# Minibinder mutations against a MazG nucleotide pyrophosphohydrolase

The binding site on this MazG nucleotide pyrophosphohydrolase from Sporomusaceae posed a mixed chemical problem. Its largely helical surface placed nonpolar side chains beside acidic and basic ones, so a binder had to cover hydrophobic patches while satisfying nearby charges. All structures and binding outcomes here were predicted by computation, and none was measured experimentally.

Target sequence: MSTKLLESSAIDFTAASERAVRVRSLYQQLEESNHNGVWTTEEDMLAFATDIGALGRLVMAAEGRWVYNGEVQPDLRSKLAECLWWILVLSDRLGVDITEAFTSFIDRLDNDLTKSVAATSIQEVAKTNDYPHRPSFRNL

Starting binder, 81 residues: GAKPLTPEDFIEVAILSGSPPLAGIMYHINVKYGDDEEVRRLLHKTKDVAIDPDSTADEQFYALLKLHRRAKKVEKEQAAQ

Predicted starting complex, target first:
Amino acid sequence: MSTKLLESSAIDFTAASERAVRVRSLYQQLEESNHNGVWTTEEDMLAFATDIGALGRLVMAAEGRWVYNGEVQPDLRSKLAECLWWILVLSDRLGVDITEAFTSFIDRLDNDLTKSVAATSIQEVAKTNDYPHRPSFRNL
Amino acid sequence: GAKPLTPEDFIEVAILSGSPPLAGIMYHINVKYGDDEEVRRLLHKTKDVAIDPDSTADEQFYALLKLHRRAKKVEKEQAAQ
């Protein structure tokens, strides 16, 4: 029951992905009409890479570390949504079930961190100053 | 012709564009296809756009797209020989 509560209260990822894919297909129809041709998956990744840069500049601007002409918060909201859209588009084009992949990742991380917190609470934990700053699922 | 970009140029792109992936894509193209004169010209143009604090994501994308498409053309030409 508790596992389903988290999943049922979140955005329906499958529905969001289907809508994101539909929007991308409309762009592709316009790209064909405008003599630009449909972008390849690699070219979609180029667009994502430059949107990451814009998001990075907005994050720095929100922290006062970048000079920004305009309103940071509306643009930050839009760019975050755009970056998420690219992830949904790319996963579809690459044959990745993003709902399953994200759910599996989060469940694994939640389980591992829950165990670490529980161990700290019963005081059998060696001294820990290795508090995770961000999730990691790669050995790098 | 234009001089080759240096590793420092790609570090600068990563920092000033906000996009390490953009710099990585450009670096890869430079290593593989940077001897082509048009690729090198487009690498310089893409760098100039990417480091410009006033550039938009769209301006950076279209510069990068032209560079990418030229690199793909060079790749096909090398494979045909």
């Amino acid at each position: 029951m508790s596992t389903k509560l988290l999943e049922s209260s979140a955005i329906d990822f499958t529905a969001a992905s289907e809508r994101a894919v539909r929007v991308r297909s409309l762009y592709q129809q316009l790209e064909e009409s405008n003599h630009n041709g449909v972008w390849t998956t690699e070219e979609d990744m180029l667009a994502f890479a430059t949107d990451i840069g814009a998001l990075g500049r907005l994050v720095m601007a929100a922290e006062g570390r970048w000079v920004y002409n305009g309103e940071v918060q509306p643009d930050l909201r839009s760019k975050l949504a755009e970056c998420l859209w690219w992830i949904l588009v790319l996963s579809d084009r690459l044959g990745v079930d993003i709902t399953e992949a994200f759910t599996s990742f989060i469940d694994r991380l939640d389980n591992d961190l829950t165990k670490s917190v529980a161990a700290t609470s019963i005081q059998e934990v060696a001294k820990t100053n290795d508090y995770p700053h961000r999730p990691s699922f790669r050995n790098l | 012709g234009a001089k080759p970009l240096t590793p420092e140029d790609f570090i600068e792109v990563a920092i000033l564009s906000g996009s390490p992936p953009l710099a990585g894509i450009m670096y890869h193209i430079n290593v593989k296809y940077g001897d082509d004169e048009e690729v090198r010209r487009l690498l310089h143009k893409t760098k100039d756009v990417a480091i410009d604090p006033d550039s938009t994501a769209d301006e950076q994308f279209y510069a990068l797209l032209k560079l990418h498409r030229r690199a793909k053309k060079v790749e096909k030409e090398q494979a045909a020989q």

Each variant carried mutations in the binder and was compared with the running best, initially the starting design.

## 1. L16Q+S17L

In helix 1, L16 made a backbone hydrogen bond to target R57, while S17 grazed target G53, A54 and R57. The variant was predicted to bind far more weakly. No reliable pose emerged, leaving the cause unresolved.

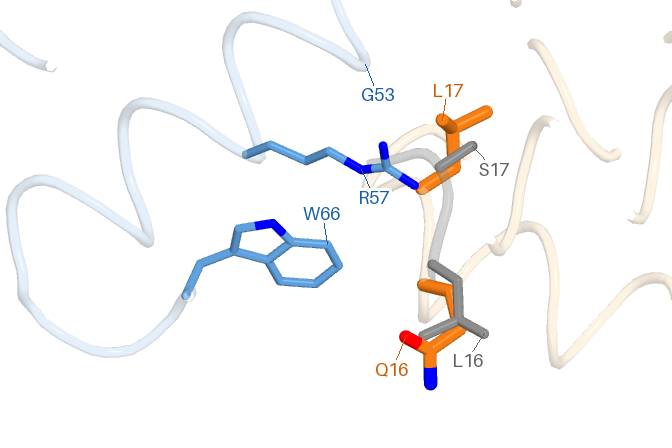
L16Q+S17L near target G53, R57 and W66, with old side chains gray, new ones orange and target residues blue. Throughout, dashed lines are the polar contacts of just the one model drawn; the text goes by what most predictions agree on, which may be fewer bonds.

## 2. P21A+A57L

P21 in helix 2 rested on target I52, and A57 in helix 4 lightly touched target T50, D51, A54 and K79. Predicted affinity was much lower, with no dependable pose. Losing proline's rigid ring or crowding a partly polar patch with leucine could have been responsible.

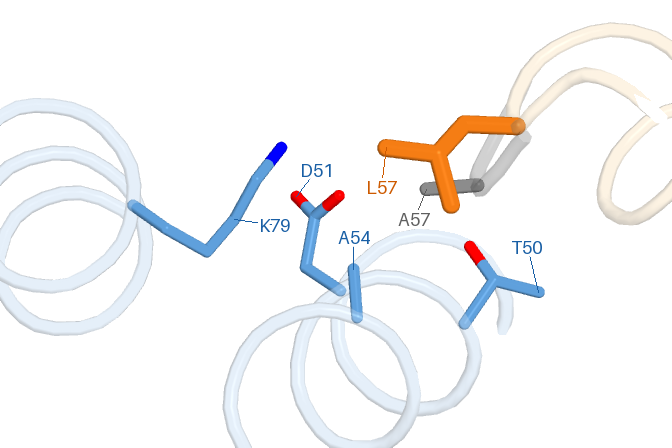
A57L beside target T50, D51, A54 and K79.

## 3. G18I+D35E

Both positions lay in loops: G18 skimmed target I52, G53 and G56, while D35 had no persistent target contact. The pair was predicted to strengthen binding and became the running best.

I18 packed against target G56, R57, M60 and W66, and binder P21 gained target A49. E35 still made no steady contact. Covering hydrophobic surface that glycine could not reach was the likely benefit, although G18I was not tested alone.

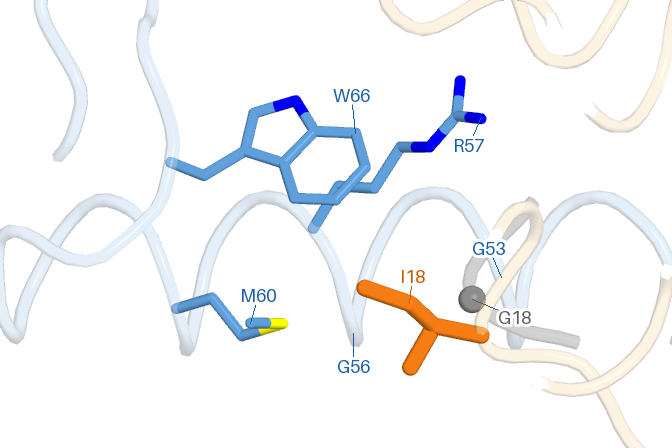
G18I among target G53, G56, R57, M60 and W66.

## 4. F61Y+L64F

In helix 4, F61 contacted target W39, L46, A47 and T50, and L64 lay against target L46. These mutations were expected to reduce affinity sharply.

Y61 lost target T50, while F64 retained L46. Binder P21 left target A49, and binder L22 met target A49 and T50. The larger side chains may have shifted the helices on the target.

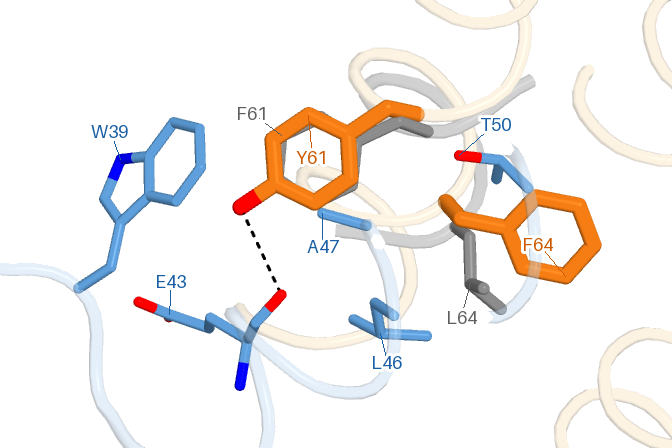
F61Y+L64F with target W39, E43, L46, A47 and T50.

## 5. L16I+L65N

L16 bonded through its backbone to target R57, and L65 in helix 4 leaned on target E43. Predicted affinity was lower.

I16 kept the bond, N65 touched target E43 and L46, and binder A57 gained target D51. The contacts did not explain the decline, though isoleucine and asparagine both favor helices less than leucine does.

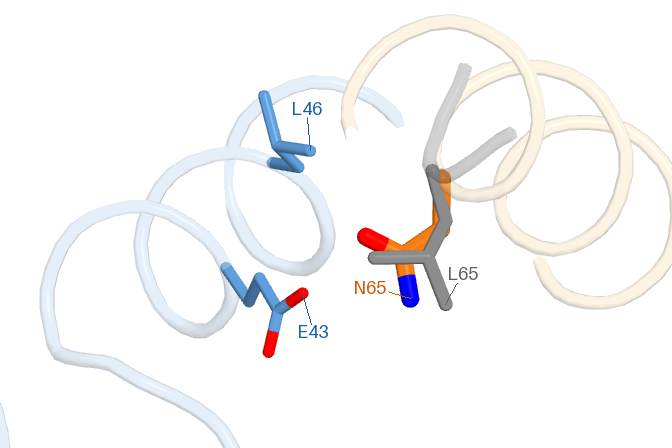
L65N next to target E43 and L46.

## 6. F61L+H68K

F61 spanned target W39, L46, A47 and T50, while H68, further along helix 4, packed against target E42, E43 and L46. The variant was predicted to weaken binding greatly and gave no trustworthy pose. Both mutations removed flat rings, whose packing flexible chains may have failed to replace.

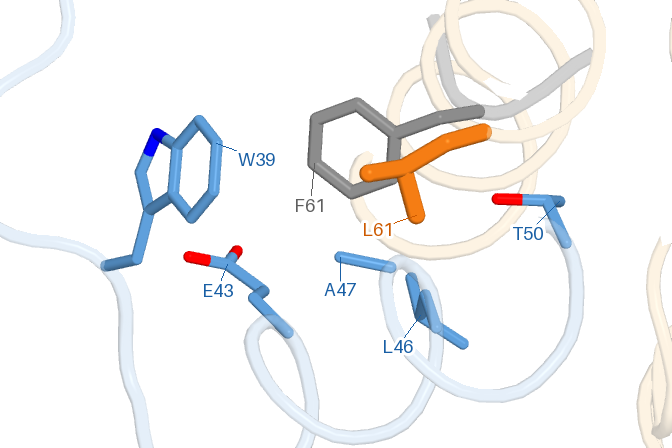
F61L laid onto the earlier design's pose, with target W39, E43, L46, A47 and T50.

## 7. L16M+I18V

L16 held its backbone bond to target R57, and I18 covered target G56, R57, M60 and W66. This variant was predicted to bind more tightly and became the running best, retaining E35.

M16 and V18 preserved those contacts, and binder P53 gained a backbone hydrogen bond to target W66. Flexible methionine or smaller valine may have let the binder settle closer.

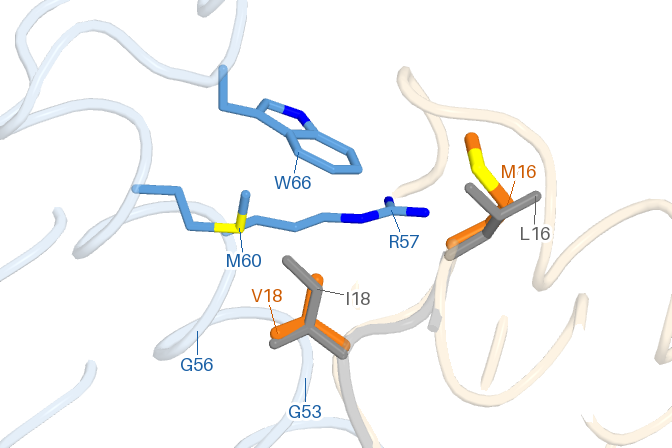
L16M+I18V near target G53, G56, R57, M60 and W66.

## 8. A50K+K72Q

A50 in helix 3 made a backbone hydrogen bond to target R57, and K72 in helix 4 formed a salt bridge with target E42. Predicted affinity fell steeply, and the pose was uncertain. Neutral glutamine could not form that salt bridge, but lysine at binder position 50 may also have contributed.

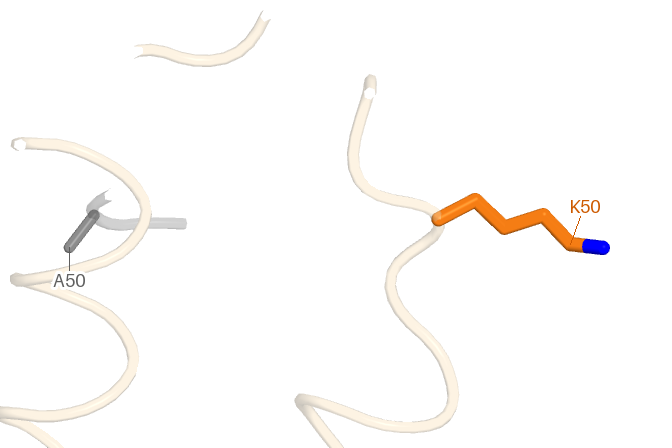
A50K laid onto the earlier design's pose, with no target residue close enough to be drawn.

## 9. P53E+A57H

Loop residue P53 packed on target W66 and bonded to it through the backbone, while A57 touched target T50. The mutations were expected to reduce affinity.

E53 kept the packing but lost the bond. H57 contacted target T50 and A54 and hydrogen-bonded to target K79, but binder S55 lost a hydrogen bond to target R57. Disturbing the loop plausibly outweighed the new contacts.

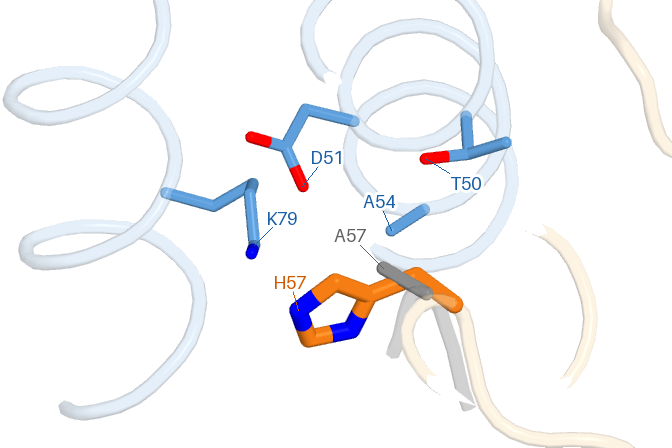
A57H beside target T50, D51, A54 and K79.

## 10. P21W+H68K

P21 sat against target A49 and I52, and H68 against target E42, E43 and L46. The variant was predicted to bind much more weakly, without a credible pose. Tryptophan may have been too large for proline's place. H68K had now appeared in two large predicted losses despite the nearby glutamates, though never alone.

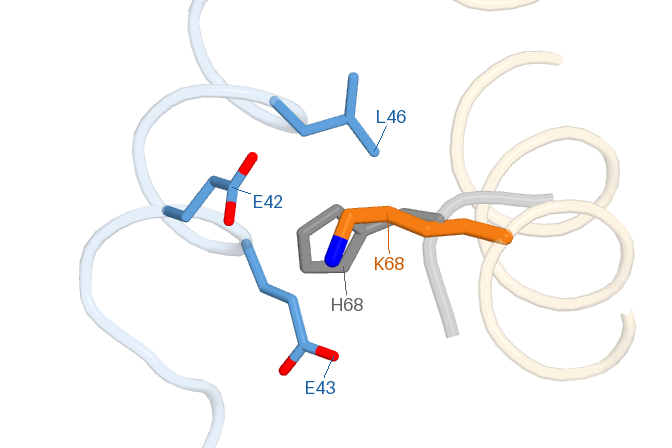
H68K with target E42, E43 and L46.

## 11. P21D+Q60Y

P21 contacted target A49 and I52, while Q60 in helix 4 rested on target T50. Predicted affinity was far lower.

Y60 retained target T50, but D21 made no lasting contact. Binder V18, S19 and I25 lost target W66, A49 and L46, respectively, while binder L22 gained target A49 and T50, and binder Y62 gained target W39. A carboxylate facing nonpolar surface may have driven this rearrangement.

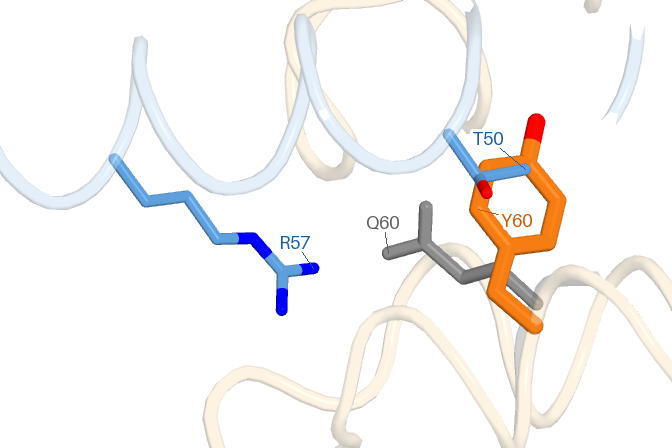
Q60Y near target T50 and R57.

## 12. Y62W+L64Y

In helix 4, Y62 brushed target W39, and L64 packed against target L46. The pair was predicted to weaken binding substantially.

W62 only grazed target N36, and Y64 scarcely reached target L46. Binder P21 again lost target A49 as binder L22 gained target T50. The resemblance to variant 4 suggested that an aromatic ring at binder position 64 altered the fit.

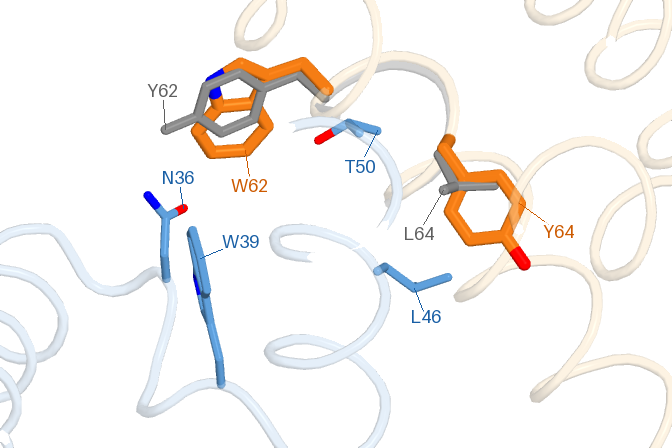
Y62W+L64Y with target N36, W39, L46 and T50.

## 13. M16L+P21L

M16 made the backbone bond to target R57, and P21 lay on target A49 and I52. The variant was expected to reduce affinity.

L16 kept its bond, but L21 retained only target A49. Binder I25 gained target M45, while binder P53 lost its bond to target W66. That bond had arrived with M16, hinting at a link. Hydrophobicity alone seemed insufficient to replace proline's compact shape.

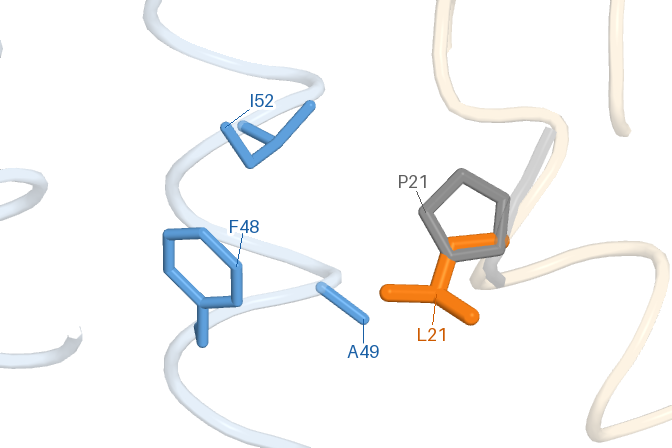
P21L beside target F48, A49 and I52.

## 14. A57Q+L64F

A57 touched target T50, and L64 touched target L46. This variant was predicted to bind more weakly.

Q57 hydrogen-bonded to target T50, D51 and K79 and also packed on target A54, while F64 kept target L46. However, binder P21 lost target A49, binder Q60 lost target T50, and the bond from binder P53 to target W66 disappeared. Binder L22 again met target A49 and T50, suggesting a recurring displacement that extra hydrogen bonds did not offset.

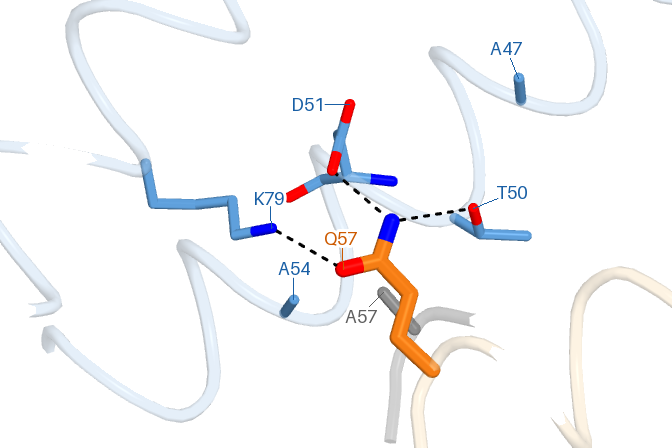
A57Q among target A47, T50, D51, A54 and K79.

## 15. F61Y+R69L

F61 packed on target W39, L46, A47 and T50, and R69 in helix 4 formed a salt bridge with target E43. Predicted affinity dropped sharply.

Y61 kept those partners, but L69 hardly reached target E43. The lost charge pair was a likely cost, although tyrosine's hydroxyl, also present in variant 4, may have added a burial penalty.

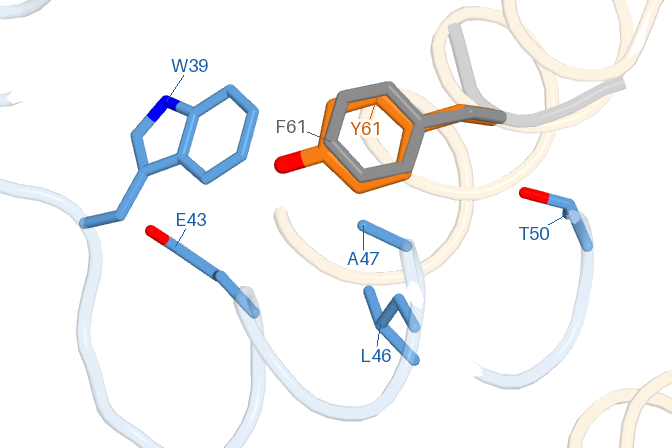
F61Y with target W39, E43, L46, A47 and T50.

## 16. Q60K+R69E

Q60 rested on target T50, and R69 paired with target E43. The mutations were predicted to weaken binding severely.

K60 retained target T50 but approached positive target R57, while E69 faced negative target E43. Binder A50 and D52 lost their backbone bonds to target R57, and binder P21 lost target A49. Repulsion at both positions probably contributed.

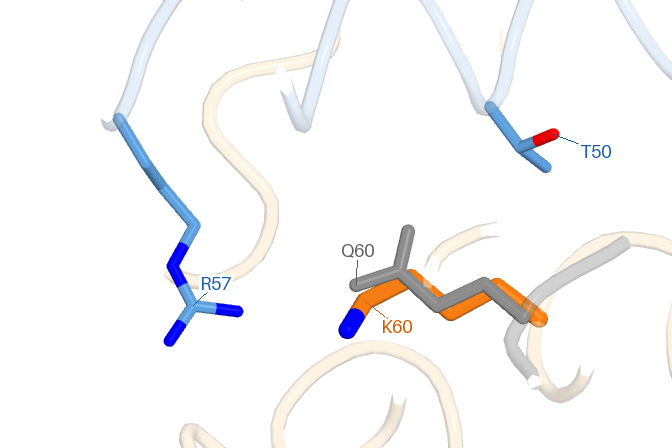
Q60K near target T50 and R57.

## Final design and interface preferences

Variant 7 was the best overall. It differed from the start by L16M+G18V+D35E and was predicted to bind far more tightly, with a confidently modelled interface.

Final sequence: GAKPLTPEDFIEVAIMSVSPPLAGIMYHINVKYGEDEEVRRLLHKTKDVAIDPDSTADEQFYALLKLHRRAKKVEKEQAAQ

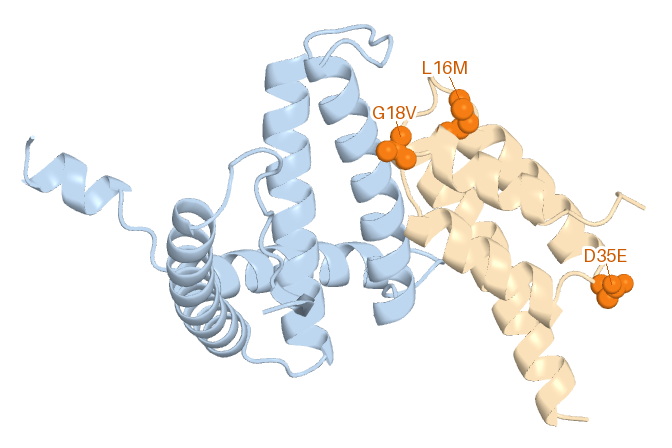
The final complex, with the target pale blue, the binder pale orange and side chains that differ from the start as orange spheres.

The predictions favored a branched hydrophobic residue at binder position 18, covering target G56, R57, M60 and W66, with valine best when paired with M16. Target R57 was held by backbone bonds involving binder M16, A50, D52 and S55, while binder P53 engaged target W66. Compact binder P21 suited target A49 and I52, and binder F61, L64 and H68 surrounded target L46. Positive binder R69 and K72 complemented target E43 and E42.

Because mutations came in pairs, individual preferences remained inferences. The predictions disfavored replacing binder P21 or F61, enlarging binder A57, putting aromatic rings at binder position 64, breaking the salt bridges, and placing like charges near target R57 or E43. Added contacts appeared useful only when the existing packing and backbone bonds survived.